Reading an Antibody Interface on a RidA Enamine Deaminase

The target is enamine deaminase RidA from Pseudonocardiaceae, possibly one domain of the full protein. Enzymes of this family clear reactive enamine and imine intermediates.

Target sequence: MGNITRINPPELHKTPGYHHITVAETGRTAYLAGQCPLDKEGNVVEGGLHAQIEAVAANALTALAAVGAKPSDVVRTHIYVVSTDGVSLGDAWAKLNESVIAEAFTTASTLLGVAQLGFSGQLIEVDLTAALP

The binder is an antibody Fv, numbered sequentially along each chain, VH and VL.

Starting design: VH: EVQLVESGGGLVKPGGSLRLSCAASGFNFSDESMSWVRQTPEKRLEWVATIDKDGSETYFPDSVQGRFTISRDNAKNSLYLQMNSLRAEDTAVYYCARPPSPILPGLWASWGQGTTVTVSS VL: DIVMTQTPLSLSVTPGQPASISCKSSQSLLDFFGWNNLNWYLQKPGQSPQLLIYLARLRASGVPDRFSGSGSGTDFTLKISRVEAEDVGVYYCLQNYNDPSTFGGGTKVEIK

Co-folded model of the target and the binder:
Amino acid sequence: MGNITRINPPELHKTPGYHHITVAETGRTAYLAGQCPLDKEGNVVEGGLHAQIEAVAANALTALAAVGAKPSDVVRTHIYVVSTDGVSLGDAWAKLNESVIAEAFTTASTLLGVAQLGFSGQLIEVDLTAALP
Amino acid sequence: EVQLVESGGGLVKPGGSLRLSCAASGFNFSDESMSWVRQTPEKRLEWVATIDKDGSETYFPDSVQGRFTISRDNAKNSLYLQMNSLRAEDTAVYYCARPPSPILPGLWASWGQGTTVTVSS
Amino acid sequence: DIVMTQTPLSLSVTPGQPASISCKSSQSLLDFFGWNNLNWYLQKPGQSPQLLIYLARLRASGVPDRFSGSGSGTDFTLKISRVEAEDVGVYYCLQNYNDPSTFGGGTKVEIK
Repeated sequence: MGNITRINPPELHKTPGYHHITVAETGRTAYLAGQCPLDKEGNVVEGGLHAQIEAVAANALTALAAVGAKPSDVVRTHIYVVSTDGVSLGDAWAKLNESVIAEAFTTASTLLGVAQLGFSGQLIEVDLTAALP
Repeated sequence: EVQLVESGGGLVKPGGSLRLSCAASGFNFSDESMSWVRQTPEKRLEWVATIDKDGSETYFPDSVQGRFTISRDNAKNSLYLQMNSLRAEDTAVYYCARPPSPILPGLWASWGQGTTVTVSS
Repeated sequence: DIVMTQTPLSLSVTPGQPASISCKSSQSLLDFFGWNNLNWYLQKPGQSPQLLIYLARLRASGVPDRFSGSGSGTDFTLKISRVEAEDVGVYYCLQNYNDPSTFGGGTKVEIK
């Protein structure tokens, strides 16, 4: 358990779930590689954005567990969605907040639309940073 | 599996009181806001009350404000609705309900089976 | 309070045919995040309501892809591409843009 404080100054807009500020006390920090919607064989899962979100969330949970971290230990997220409009971004945010790693998205978060991700057919990637106990 | 089981409904006279309970299981109850939603005999659905995860904030529509109180016991995974000064128009099936996610308040993904409250002379 | 008006009040559909239900709100449900705060429920006979569509377009878990939602602002539509016997019941829209959340009056769907 690290000391993690999440802050929403009343002068800033009301967020759809994230906090404007996350403060972590000095300690060990885990930087996860961007989690991709791949199965163990390295194939992008079928089923479009929503299926890929479920796969990314499951993969992220596995990666966090490998270092003894929980989604609530996440202090920073970056979310990349293949999109040129805002519709897929809103969908991704809503679905991530329903996923097995939903608690990770209460922290400081950045959501971006991108032209392309690294694997053929990949629609989403999630990059997490966790404060270790 | 998510389960929400309401109880405490019954027949009560106008001006009376009744306390509803909801037993929750299959999810982390203490991390979620909870609501009561009712369905009138005319089949209209109406939101009745919401309580945040730690019980510090409660919300009601004008139609029940001041007459109904919502509470929770996170140690018992239980939600309660205290209904006072009941009126005929409070006759309904009362559902315990939980939202689809913490960021989507004011709508509900999981509903119990309901408990019937009848307010009549 | 935001008034939600559903049309039609009832709908009789031949199995396998499409169905369409309209929901109109008395004010825009589009928020500054770009979400349309309009949701659809189905209440099958003898059951509690079940969430079908939320944020106007997203299917809830376990909901078949023959259900789709569309619309923005004040005008919203639920479509069933091929109606099946299990789809009978009363459909409700719900806005959660402003307190109090308010439901439409319902649309009864029957098999002809």

The site on the target combines helical residues, from Val87 to Glu98 and from Ala102 to Thr106, with a loop from Lys14 to Gly17. It mixes acids (Asp91, Glu98, Glu103), bases (Lys14, Lys95) and apolar surface (Pro16, Trp93, Ala94). At the start, VH Ile103 and VL Trp35 supply much of the apolar contact, VL Arg57 forms a salt bridge with target Asp91, and VL Tyr54 hydrogen-bonds to target Lys95 and Glu98. The structures and binding effects described here are all computed; none is an observation.

1. What happens when VH p.Asp31Gly/p.Ile103His, in CDR-H1 and CDR-H3, joins VL p.Arg59His in CDR-L2? The mutant is predicted to weaken binding greatly, so the baseline remains the starting design. There, VH Asp31 lies near the like-charged target Glu103, VH Ile103 packs against target Pro16, Gly17 and Asn97, and the backbone of VL Arg59 hydrogen-bonds to target Lys95. The mutant has no pose reliable enough to show what replaces these contacts. Histidine is more polar than isoleucine, which may suit this surface less, but the three replacements cannot be separated.

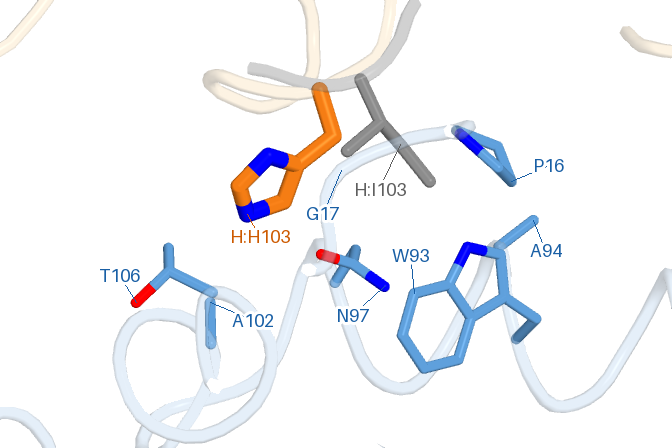
VH p.Ile103His laid onto the earlier design's pose, with the old side chain gray, the new one orange, and target Pro16, Gly17, Trp93, Ala94, Asn97, Ala102 and Thr106 blue. The close-ups each come from a single predicted structure, whose polar contacts are dashed; the discussion ignores those that don't recur across predictions.

2. How does the baseline respond to VL p.Tyr54Trp/p.Arg57Asp, one replacement in the framework and one in CDR-L2? The predicted effect is strongly negative, and neither is kept. In the baseline, VL Tyr54 hydrogen-bonds to target Lys95 and Glu98 and also packs on Glu98, while VL Arg57 pairs with target Asp91. The modelled placement of the mutant is too uncertain to read new contacts. Aspartate at 57 would bring a negative charge towards a negative residue, a likely source of repulsion, though the share due to Tyr54Trp is unknown.

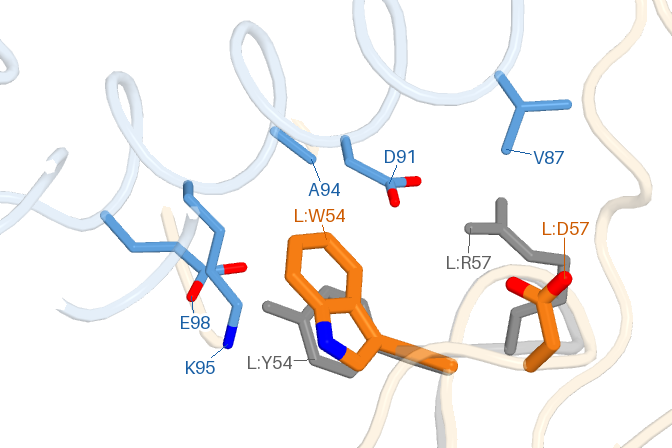
VL p.Tyr54Trp/p.Arg57Asp laid onto the earlier design's pose, with target Val87, Asp91, Ala94, Lys95 and Glu98.

3. Can VL p.Phe32Val/p.Leu58Gly, in CDR-L1 and CDR-L2, take the place of two larger side chains? The mutant scores far below the baseline in predicted binding, and the baseline is unchanged. Before the replacements, VL Phe32 packs on target His13 and VL Leu58 on target Asp91. Afterwards, no dependable pose emerges. Glycine has no side chain with which to restore the Leu58 contact, which may contribute, but the pair does not reveal which loss matters more.

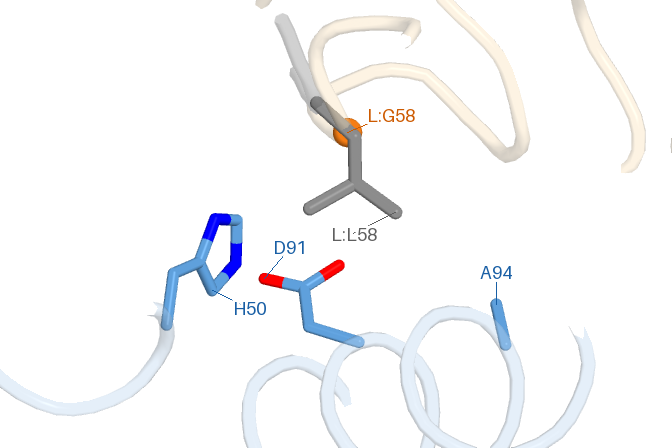
VL p.Leu58Gly, with target His50, Asp91 and Ala94.

4. What does VH p.Pro102Arg do in CDR-H3? This single replacement is predicted to strengthen binding, and the baseline now carries VH Arg102. The contacts account for little of the gain: proline only grazes target Asn97, and arginine makes a similarly slight contact with target Ala102. One possible inference is that a positive charge suits a site containing Glu98 and Glu103, although no salt bridge is modelled.

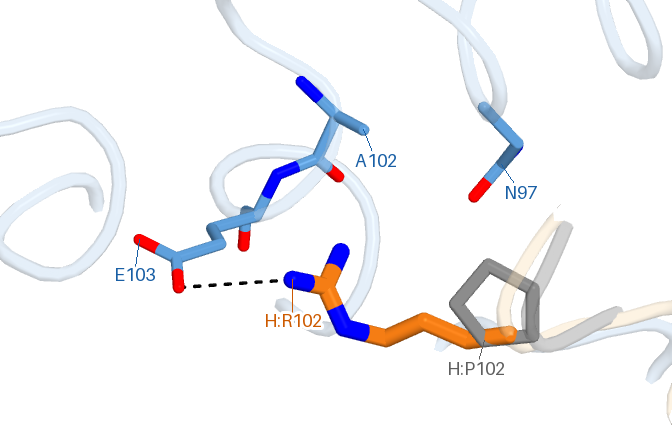
VH p.Pro102Arg, with target Asn97, Ala102 and Glu103.

5. Would VH p.Arg102His serve as well at the same position? It is predicted to weaken binding, so VH Arg102 stays. Histidine comes near more of the target, touching Gly17, Asn97 and Thr106 where arginine touches Ala102, but every one of these contacts is marginal. Histidine is less reliably charged than arginine, which may explain the drop; the contacts alone do not.

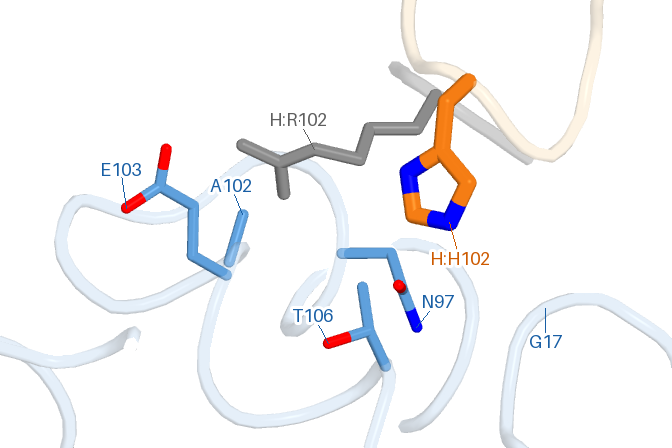
VH p.Arg102His, with target Gly17, Asn97, Ala102, Glu103 and Thr106.

6. What if the neighbouring CDR-H3 residue becomes aromatic, through VH p.Ser101Phe? The predicted effect is negative and large, and the baseline keeps serine. VH Ser101 packs on target Asn97 and Glu98; phenylalanine retains only the Glu98 contact. Elsewhere, VL Trp35 gains packing on target Gly90, but VL Leu58 leaves Asp91 and the VL Arg59 backbone loses its hydrogen bond to Lys95. A likely reading is that the bulk of phenylalanine disturbs the fit beyond its own position.

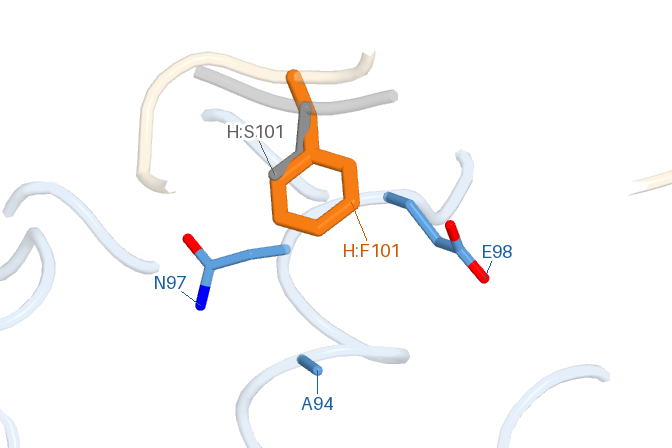
VH p.Ser101Phe, with target Ala94, Asn97 and Glu98.

7. Does a polar side chain, as in VH p.Ser101Asn, fare differently there? The mutant scores below the baseline in predicted binding, though the drop is smaller than with phenylalanine, and serine again stays. Asparagine gains a hydrogen bond to target Glu98 and still packs on it, but the packing on target Asn97 disappears. The new hydrogen bond apparently does not compensate for fitting a larger side chain into this spot.

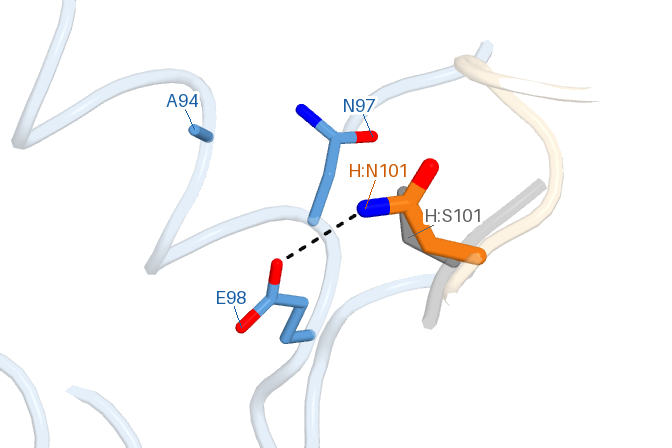
VH p.Ser101Asn, with target Ala94, Asn97 and Glu98.

8. How do two CDR-L2 replacements made together, VL p.Arg57Asn/p.Leu58Ile, affect the interface? They are predicted to weaken binding severely, and the baseline keeps both original residues. The salt bridge from VL Arg57 to target Asp91 and the packing of VL Leu58 on the same residue both vanish, with no stable contact from either new side chain. The whole pose shifts: VH Ile103 gains packing on target Trp93 and Ala94, and VL Phe33 on Gly90, while VL Tyr54 loses its contacts with Lys95 and Glu98. Neutral asparagine cannot form the salt bridge, a probable part of the cost, but the mild change at 58 is not tested separately.

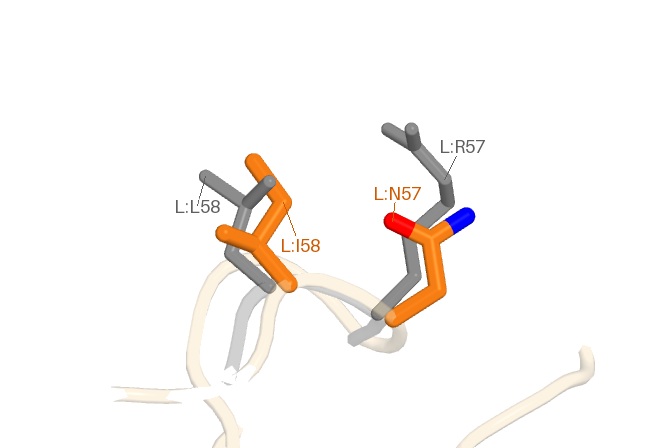
VL p.Arg57Asn/p.Leu58Ile, with the old binder laid onto the new pose and no target residue close enough to be drawn.

9. And if VH position 101 is stripped to its minimum, with VH p.Ser101Gly? Predicted binding is weaker than the baseline's, so serine is retained. Glycine merely brushes target Asn97 and Glu98, where serine packs on both. VH Arg102 meanwhile gains packing on Asn97 and Ala102 and a hydrogen bond to Thr106. Those gains apparently do not offset the missing side chain at 101.

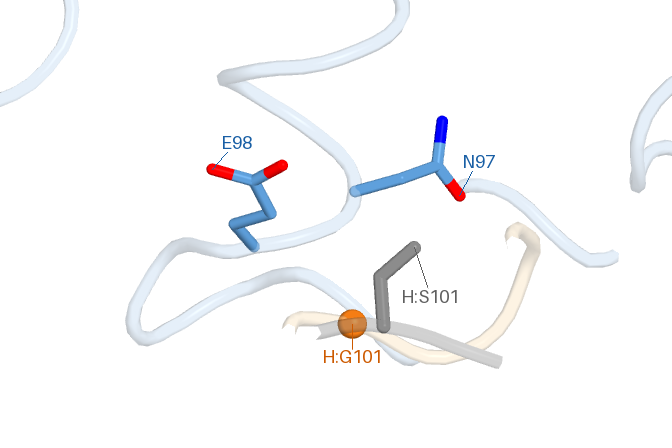
VH p.Ser101Gly, with target Asn97 and Glu98.

10. Does VH p.Asn28Asp, a new negative charge in CDR-H1, matter? The mutant scores level with the baseline, which is left as it is. Neither asparagine nor aspartate holds a lasting contact with the target, and this distance from the interface probably explains the indifference.

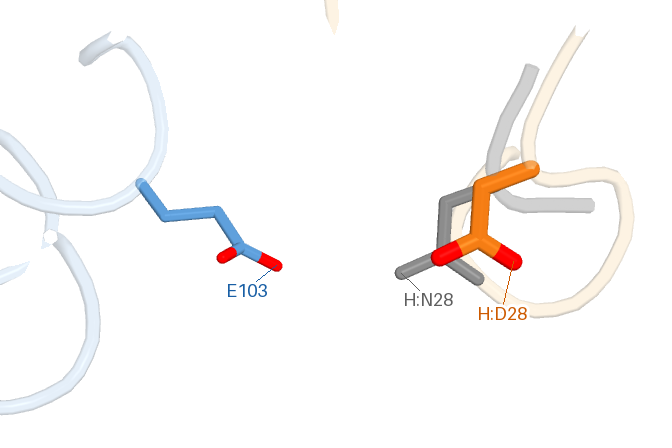
VH p.Asn28Asp, with target Glu103.

11. What comes of pairing VH p.Asp31Ser in CDR-H1 with p.Pro100Ile in CDR-H3? The pair is predicted to strengthen binding, and both replacements enter the baseline. Where VH Asp31 faced target Glu103 with a like charge, VH Ser31 hydrogen-bonds to it. VH Ile100 packs on target Glu98, which proline hardly reached, and VH Ile103 adds packing on Trp93. The VL Arg59 backbone hydrogen bond to Lys95 is lost. Relief of the like charge plausibly helps, but the contribution of each replacement remains unresolved.

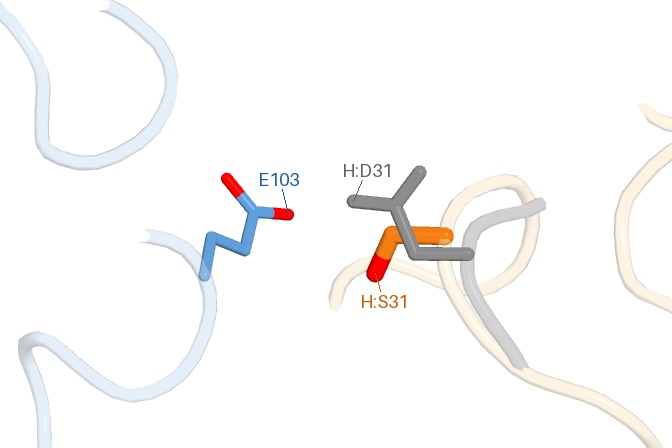
VH p.Asp31Ser, with target Glu103.

12. Position 31 changes again, alongside a CDR-L1 aromatic: what do VH p.Ser31Lys and VL p.Trp35Asn do together? Their predicted effect is negative, and the baseline keeps VH Ser31 and VL Trp35. Lysine exchanges serine's hydrogen bond to target Glu103 for a salt bridge. VL Trp35, however, packs on target Trp93 and Ala94, and asparagine has no steady contact at all; VH Ile103 also loses Gly17. The missing aromatic surface may outweigh the added charge pair, though lysine is not judged alone.

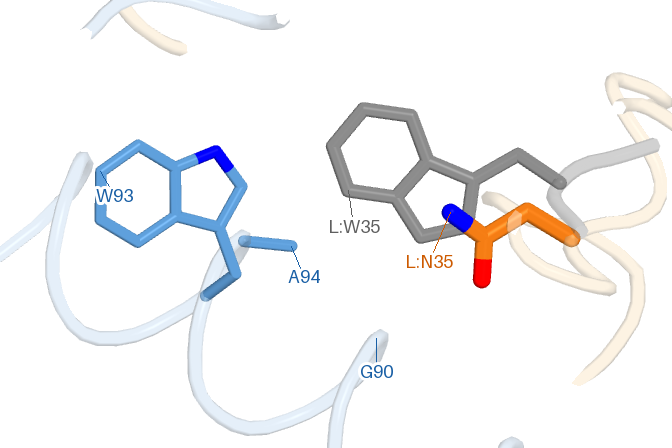
VL p.Trp35Asn, with target Gly90, Trp93 and Ala94.

13. What is the result of VH p.Ser56Thr/p.Leu107Val, in CDR-H2 and CDR-H3, combined with VL p.Phe32Glu in CDR-L1? The mutant scores above the baseline in predicted binding, and all three replacements are carried forward. Neither VH position has a steady target contact before or after. VL Phe32 only skims target Lys14 and Pro16, and VL Glu32 stays just as lightly near Lys14. VL Trp35 moves its packing from Ala94 to Pro16, retaining Trp93, and the VL Arg59 backbone recovers its hydrogen bond to Lys95. Glutamate's opposite charge to Lys14 may help, but the trio cannot be divided.

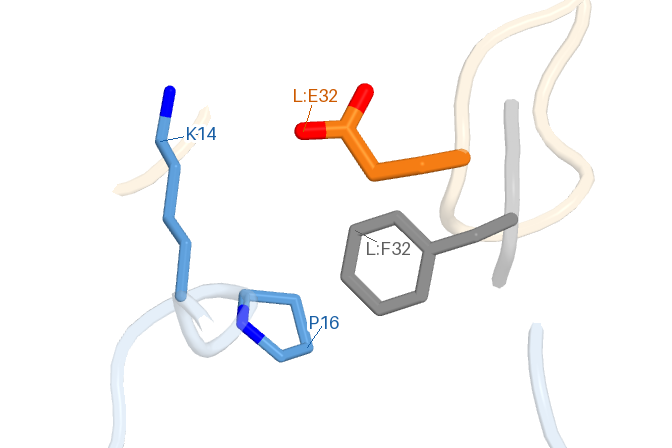
VL p.Phe32Glu, with target Lys14 and Pro16.

14. Is the arginine side chain needed at VL 59, or will p.Arg59Trp do in CDR-L2? Predicted binding is essentially unchanged, and the baseline keeps arginine. The hydrogen bond to target Lys95 survives the replacement. Because it comes from the residue's backbone, the side chain's identity probably matters little here.

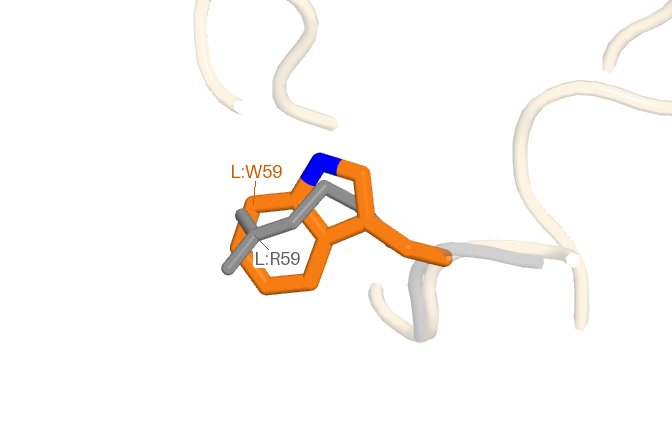
VL p.Arg59Trp, with no target residue close enough to be drawn.

15. Finally, how do VH p.Ile103Tyr in CDR-H3 and VL p.Glu32Lys in CDR-L1 perform together? They are predicted to weaken binding by a wide margin, and neither is adopted. VH Ile103 packs on target Gly17 and Asn97, and VL Glu32 lies lightly by Lys14. With both replaced, the model offers no trustworthy arrangement to compare. Lysine would set like charge beside Lys14, a possible penalty, but the larger, more polar tyrosine could equally be responsible.

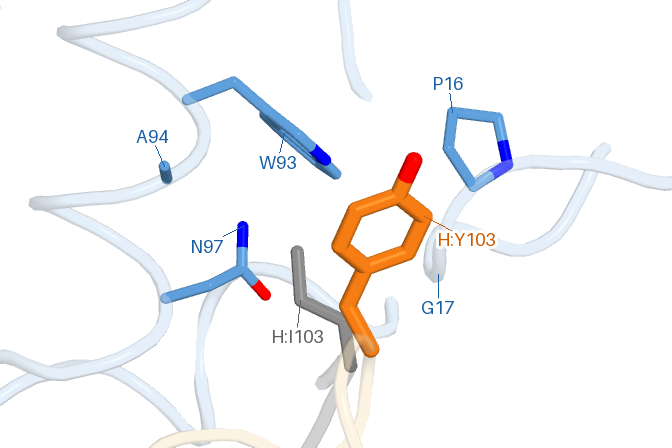
VH p.Ile103Tyr, with target Pro16, Gly17, Trp93, Ala94 and Asn97.

The best design overall is the mutant from paragraph 13, predicted to bind far more strongly than the start. It carries VH p.Asp31Ser/p.Ser56Thr/p.Pro100Ile/p.Pro102Arg/p.Leu107Val and VL p.Phe32Glu.

Final design: VH: EVQLVESGGGLVKPGGSLRLSCAASGFNFSSESMSWVRQTPEKRLEWVATIDKDGTETYFPDSVQGRFTISRDNAKNSLYLQMNSLRAEDTAVYYCARPISRILPGVWASWGQGTTVTVSS VL: DIVMTQTPLSLSVTPGQPASISCKSSQSLLDEFGWNNLNWYLQKPGQSPQLLIYLARLRASGVPDRFSGSGSGTDFTLKISRVEAEDVGVYYCLQNYNDPSTFGGGTKVEIK

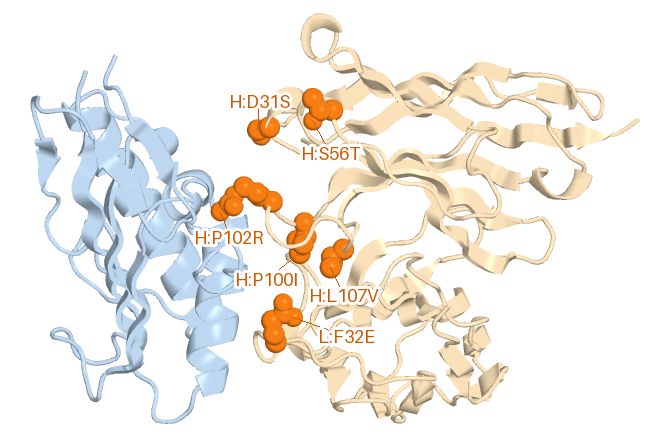
The whole final complex, with the target pale blue, the binder pale orange, and the side chains that differ from the start as orange spheres.

What does this target want from a binder? The clearest lesson is at VH 101, where phenylalanine, asparagine and glycine each lose when tested alone. The predictions favor serine, a small side chain that packs on target Asn97 and Glu98. At VH 102 they favor arginine over proline and histidine; in the final model it hydrogen-bonds to Asn97 and the backbone of Gly17, and packs on Thr106.

Other positions carry more doubt because their replacements came in groups. The predictions favor keeping isoleucine at VH 103, against Gly17 and Asn97, and tryptophan at VL 35, against Pro16 and Trp93. They also favor keeping VL Arg57 paired with Asp91, VL Leu58 packed beside it, and VL Tyr54 bonded to Lys95 and Glu98. Isoleucine at VH 100, packing on Glu98, belongs to a favorable pair.

Charge deserves attention at the edges. Near Glu103, serine at VH 31 appears in a better-scoring pair than aspartate, while lysine remains unsettled. Near Lys14, glutamate at VL 32 belongs to a favorable group and lysine to a poor one. VL 59 appears to matter mainly through its backbone, and VH 28 tolerates a new charge. On balance, the predictions favor avoiding bulk at VH 101, like charges facing the target, and the loss of apolar packing at the centre.